A leucine on a β-strand of very short patch repair endonuclease, a DNA repair enzyme, lay at the centre of a site bordered by loops and lysine-bearing helices. A nanobody directed at this site was varied by mutation, and each variant was compared with the best so far, called the working design. All structures and outcomes were computed predictions, and none was tested by experiment.

Target sequence: MADNLTTEQRTKCMSNIRSKWTDQEKKIHSYLKANKIKHQMHPALSGSPDLLLKNTNTAIFLHGCFWHKCPKCYKEPKSNKEYWLPKIENNVKRDRKNVKLLKSEGFLILKVWEHQIKKDFDKVLRKLVKNGI

Starting nanobody: EVQLVESGGGVVQPGGSLRLSCAASGFTLSDYYNYWYRQAAGIERELIASIDTGGKTRYVDSVKGRFTISRDNSENTMYLQMNSLRAEDTGLYYCASRRTGDNDRLKDIESYWGQGTLVTVSS

Numbering ran sequentially along each chain and followed no antibody scheme. In the starting model, the binder's CDR3 lay along the target strand from Leu108 to Lys111, its CDR1 met Gly106 to Leu108, and its framework touched Asn55.

Swapping in p.Tyr35Arg, p.Arg98Phe and p.Asp104Phe was predicted to leave the nanobody a weaker binder. Tyr35 in CDR1 had only grazed the target, while in CDR3 Arg98 had rested on target Thr56 and Asp104 had formed a salt bridge with target Lys103. The variant could not be placed reliably, and no single mutation could be blamed.

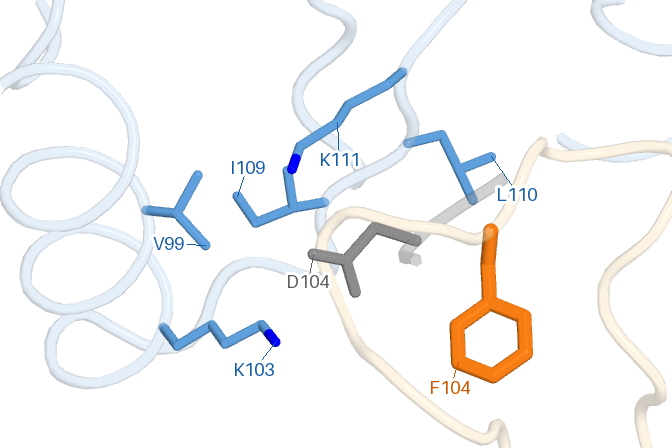
Mutation p.Asp104Phe is overlaid on the earlier pose near target Lys103 and Lys111, with the old side chain gray, the new one orange and target residues blue. Only one of the repeated predictions is pictured each time, with dashes for its possible hydrogen bonds; the text counts only contacts that most of the models share.

The variant with p.Tyr33Thr and p.Tyr35Arg was expected to lose affinity. Tyr33 in CDR1 had covered target Gly106, Phe107 and Leu108 and hydrogen-bonded to the Phe107 backbone. Removing two aromatic rings plausibly stripped this patch of cover, although no dependable pose emerged to show it.

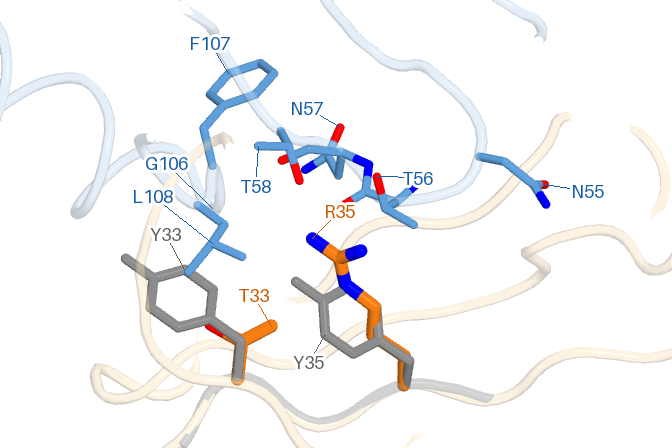
Mutations p.Tyr33Thr and p.Tyr35Arg are overlaid on the earlier pose near target Thr56, Phe107 and Leu108.

What p.Arg98Tyr did to predicted binding was weaken it. Arginine had leaned on target Thr56, whereas the tyrosine's contacts were uncertain. An aromatic ring here was evidently not sufficient by itself.

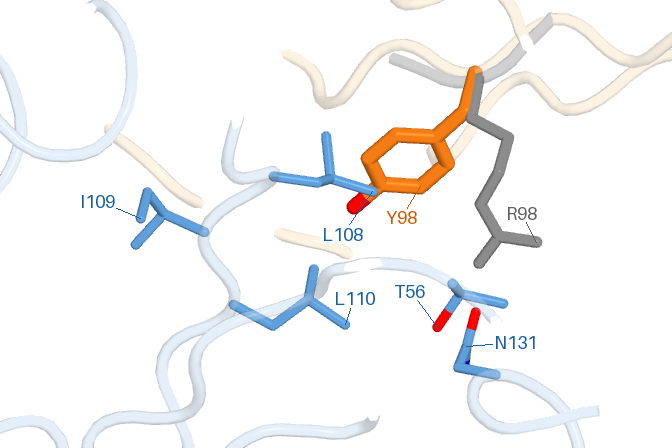
Mutation p.Arg98Tyr is overlaid on the earlier pose near target Thr56 and Leu108.

When p.Arg98Leu and p.Thr100Ile were made together, computed binding went down. The original CDR3 residues had touched target Thr56 and Leu108, respectively. More hydrophobic side chains might have suited that leucine, but the model found no convincing arrangement, and the cause remained open.

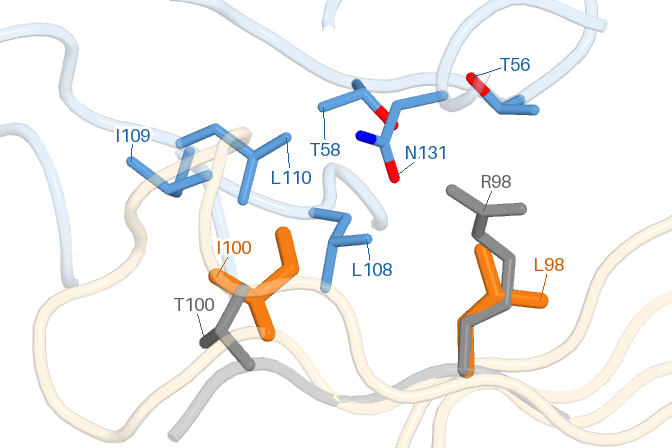
Mutations p.Arg98Leu and p.Thr100Ile are overlaid on the earlier pose near target Thr56 and Leu108.

Modelled binding after p.Tyr33Phe, p.Arg98Phe and p.Leu106Ile deteriorated. Besides altering the contact with target Thr56, this design removed the Tyr33 hydroxyl and reshaped CDR3 residue 106, which had nestled against target Leu110, Val112 and Lys127. The new contacts were unresolved, and the three effects could not be separated.

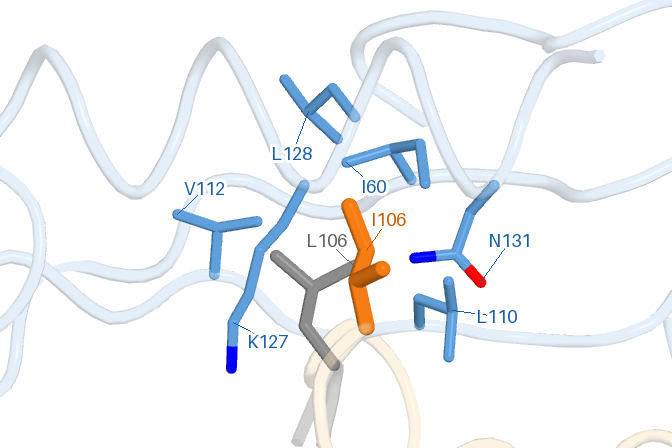
Mutation p.Leu106Ile is overlaid on the earlier pose near target Leu110, Val112 and Lys127.

Predicted binding with p.Lys56Gln, p.Asp104Ile and p.Ile109Asn worsened. Lys56 in CDR2 had hydrogen-bonded to the target Ser104 backbone, and the binder's Ile109 had lain against target Leu108, Leu110 and Asn131. Losing the Asp104 charge and making a hydrophobic contact polar were both plausible costs, though the pose was too uncertain to confirm either.

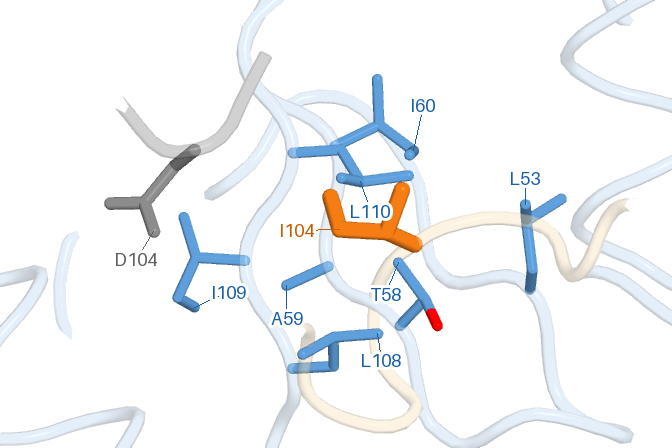
Mutation p.Asp104Ile is overlaid on the earlier pose with target Leu108, Ile109 and Leu110.

Introducing p.Tyr33Arg, p.Asp104Asn and p.Leu106Ile left a weaker predicted binder. It gave up the ring over target Phe107, the charge facing target Lys103 and the leucine shape beside target Leu110. No trustworthy pose showed what replaced them.

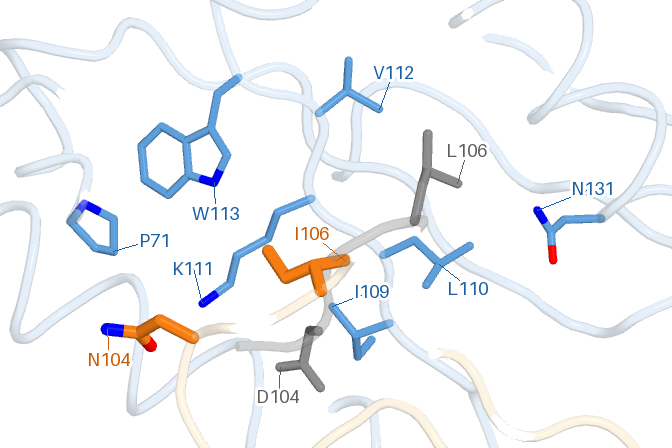
Mutations p.Leu106Ile and p.Asp104Asn are overlaid on the earlier pose near target Leu110, Lys111 and Val112.

The p.Asp104Phe variant was predicted to lose affinity. Besides pairing with target Lys103, Asp104 had touched target Ile109 and Lys111 and made a backbone-to-backbone hydrogen bond with the latter. The phenylalanine's placement was unclear, but this lone mutation suggested that a small acid suited the position better than a bulky ring. The starting nanobody remained the working design.

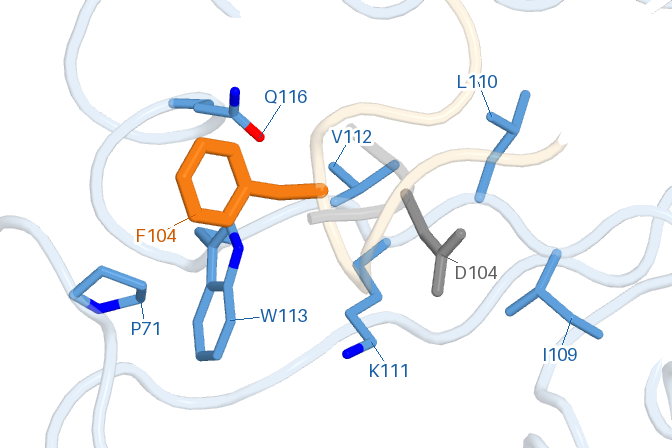
Mutation p.Asp104Phe is overlaid on the earlier pose near target Ile109, Lys111 and Trp113.

What p.Asp52Ser and p.Arg98Phe did to modelled binding was strengthen it greatly. Asp52 in CDR2 had scarcely reached the target, whereas Ser52 settled against target Gly106. Binder Lys56 and Arg58 also closed onto that glycine, with Lys56 giving up its bond to target Ser104. Phe98 kept the contact with target Thr56 and added Leu108.

A small neutral serine may have let CDR2 approach the loop while the ring covered hydrophobic surface. Phe98 had already appeared in two poorer combinations, however, and neither mutation could be credited alone. Both entered the working design.

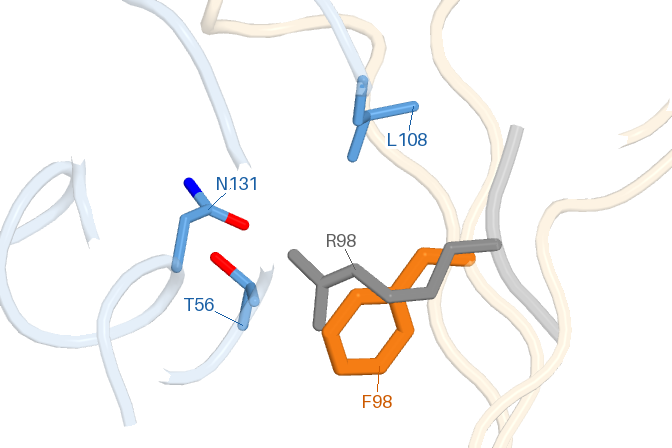
Mutation p.Arg98Phe is shown with target Thr56, Leu108 and Asn131.

When p.Arg58Ser, p.Phe98Met and p.Lys107Asp were made, predicted binding went up. Ser58 lost the arginine's contacts with target Glu105, Gly106 and Phe107, and Met98 retained only target Thr56. In CDR3, however, Asp107 formed a salt bridge with target Lys127, where lysine had previously brushed lysine. Binder Thr100 and Ser111 gained hydrogen bonds to the target's Ile109 backbone and Asn131, respectively. The charge reversal was a plausible explanation, though it was not isolated. All three mutations were carried forward.

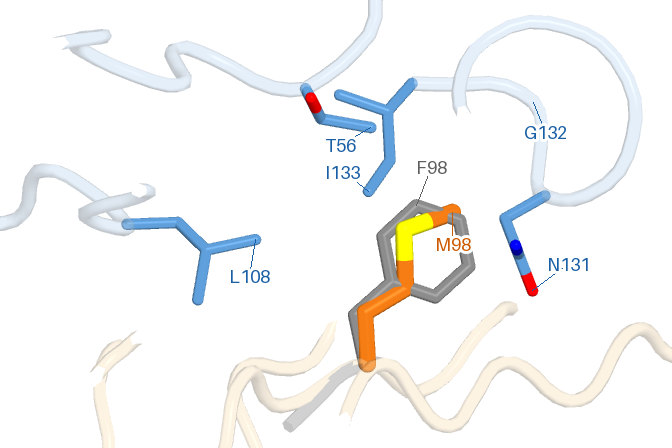
Mutation p.Phe98Met is shown with target Thr56, Leu108 and Ile133.

Computed binding after p.Tyr33Phe remained comparable. The hydrogen bond to the target Phe107 backbone disappeared, but the ring still covered Phe107 and Leu108 and also met Gly106. The ring thus seemed to matter more than its hydroxyl. The working design kept tyrosine.

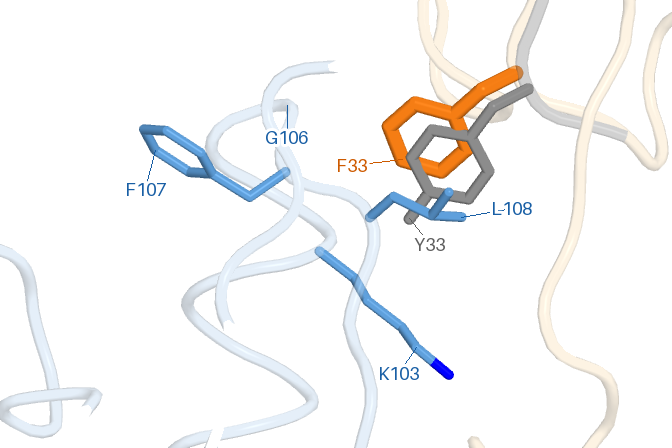
Mutation p.Tyr33Phe is shown with target Gly106, Phe107 and Leu108.

Predicted binding with p.Asp104Arg worsened. The salt bridge to target Lys103 and the backbone bond to target Lys111 vanished, and the arginine lay against target Pro71 in a shifted pose. Binder Tyr33 also lost its hold on target Phe107. A positive charge probably fitted poorly beside two lysines, and Asp104 stayed.

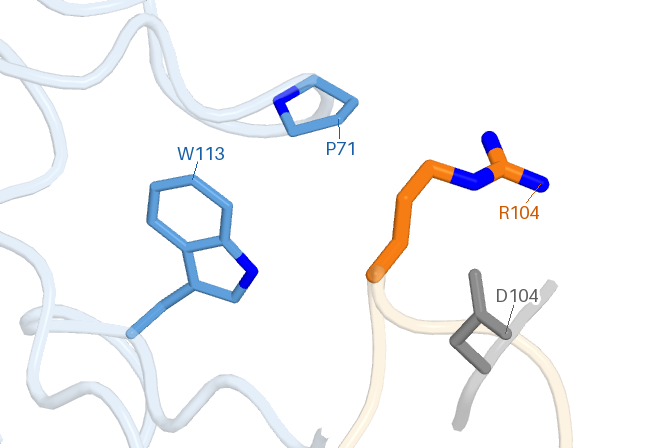
Mutation p.Asp104Arg is shown near target Pro71 and Trp113, with the old binder overlaid on the new pose.

Swapping in p.Arg105His was predicted to leave an equally good binder. This CDR3 arginine had merely skimmed target Leu110 and Lys111, and histidine added only glancing contacts with Trp113 and Gln116. Neither appeared to contribute much, and the mutation was not retained.

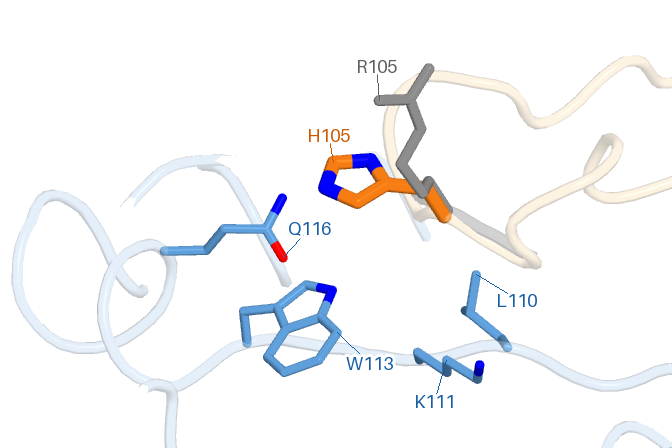
Mutation p.Arg105His is shown with target Leu110, Lys111, Trp113 and Gln116.

The variant with p.Tyr35Arg, p.Lys56His and p.Met98Asn was expected to lose a great deal of affinity. Arg35 preserved the tyrosine's packing and backbone hydrogen bond at target Thr56, and His56 added a bond to the target Glu105 backbone. Asn98, however, lost Thr56, while binder Tyr37, Ile109 and Ser111 lost contacts with target Asn55, Ile133 and Asn131, respectively. The extra hydrogen bond apparently could not offset these losses, and the design was set aside.

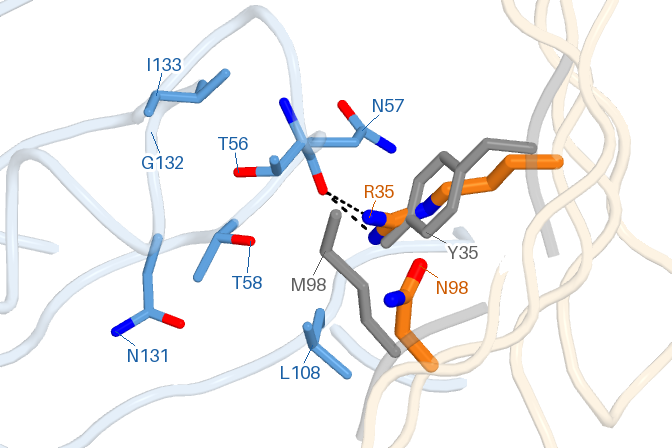
Mutations p.Tyr35Arg and p.Met98Asn are shown with target Thr56, Leu108 and Ile133.

What p.Ser111Asp did to predicted binding was weaken it severely. This CDR3 serine had hydrogen-bonded to target Asn131, and the variant had no well-defined pose. A carboxylate near the target's C terminus may have been repelled or poorly solvated. Serine was kept.

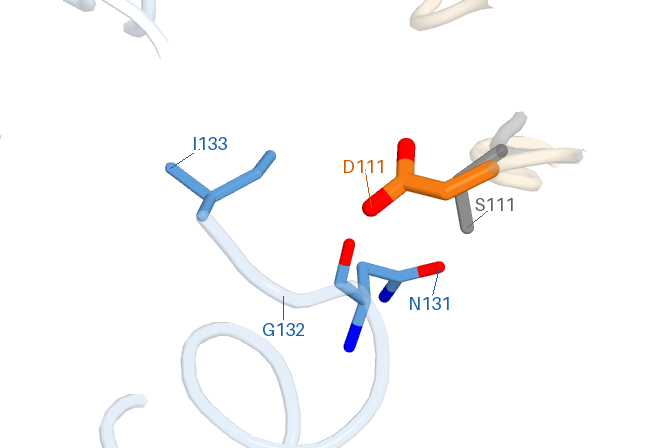
Mutation p.Ser111Asp is overlaid on the earlier pose near target Asn131, Gly132 and Ile133.

When p.Arg99Leu, p.Leu106Ile and p.Ser111Arg were made in CDR3, modelled binding went down. Residue 99 lost its faint touch on target Leu108. Ile106 gained target Val112 and a backbone bond to Lys111 but surrendered Leu110 and Val124. Arg111 bonded to the target Lys130 backbone in place of Asn131. Binder Tyr37 and Met98 also parted from target Asn55 and Thr56, suggesting that the new bonds came at the expense of that loop. The working design was unchanged.

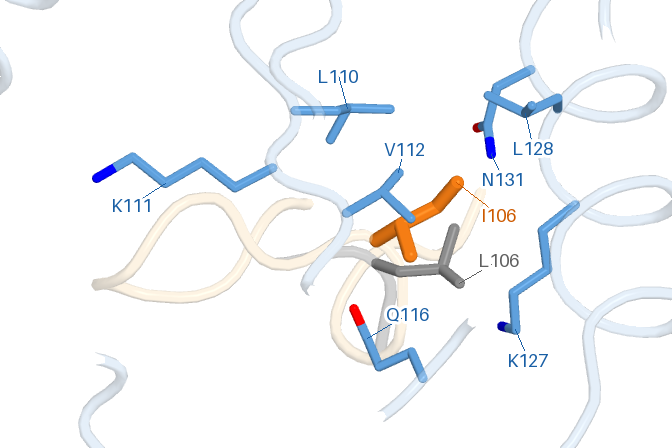
Mutation p.Leu106Ile is shown with target Leu110, Val112, Lys127 and Leu128.

Predicted binding after p.Met98Phe improved. Methionine had touched only target Thr56, whereas phenylalanine also reached Gly132 and Ile133. The broad ring appeared to bridge the loop and the target's C terminus, outweighing the loss of the bond from binder Ser111 to target Asn131. This single mutation isolated phenylalanine's advantage over methionine, and it joined the working design.

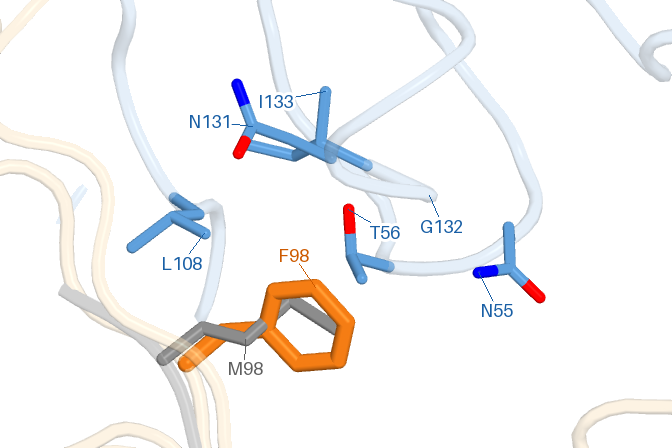
Mutation p.Met98Phe is shown with target Thr56, Gly132 and Ile133.

Computed binding with p.Tyr35Arg and p.Lys56His worsened sharply. Arg35 kept the hydrogen bond to the target Thr56 backbone but lost the tyrosine's packing, and binder Tyr37 and Phe98 came away from target Asn55 and Thr56. His56 still lay on target Glu105 and Gly106 and added a bond to the Ser104 backbone. The losses clustered around Arg35, making it the likelier cause, although it was never tried alone.

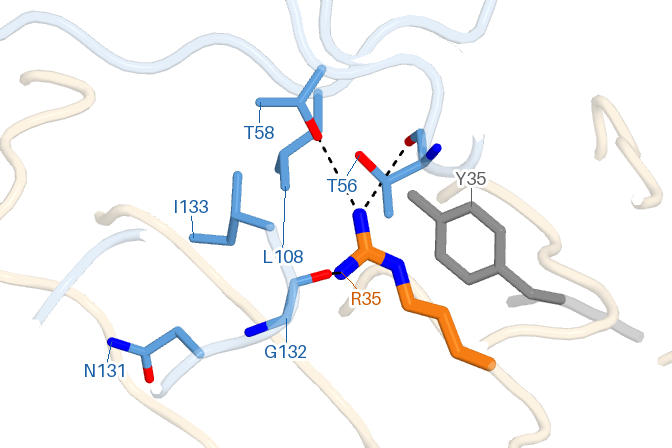
Mutation p.Tyr35Arg is shown with target Thr56, Thr58 and Leu108.

The best design overall therefore carried p.Asp52Ser, p.Arg58Ser, p.Arg98Phe and p.Lys107Asp. It had a confidently modelled interface and was predicted to bind far better than the starting nanobody.

Final nanobody: EVQLVESGGGVVQPGGSLRLSCAASGFTLSDYYNYWYRQAAGIERELIASISTGGKTSYVDSVKGRFTISRDNSENTMYLQMNSLRAEDTGLYYCASFRTGDNDRLDDIESYWGQGTLVTVSS

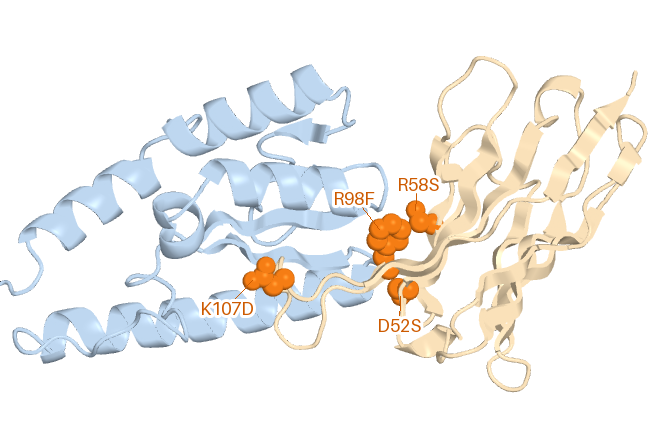
The whole final complex is shown with the target pale blue, the binder pale orange and side chains that differ from the start as orange spheres.

The predictions favored a binder that covered the target's Leu108 and Leu110 with nonpolar surface and met the flanking lysines with acids. In CDR3, Asp104 paired with target Lys103 and Asp107 with target Lys127, Thr100 and Asp104 hydrogen-bonded to the strand's backbone, and Leu106 and Ile109 supplied aliphatic packing. Aromatic rings carried much of the remainder: tyrosine or phenylalanine at binder position 33 over target Phe107 and Leu108, Tyr35 and Tyr37 against target Thr56 and Asn55, and Phe98 reaching toward target Ile133. Small neutral residues at binder positions 52 and 58 accompanied the gains, though only in combinations.

The predictions disfavored phenylalanine or arginine at binder position 104, aspartate at 111 and, in the starting background, tyrosine at 98. Every combination containing Arg35 or Ile106 also fared worse, and added hydrogen bonds did not rescue designs that loosened their packing against the target's Asn55 and Thr56.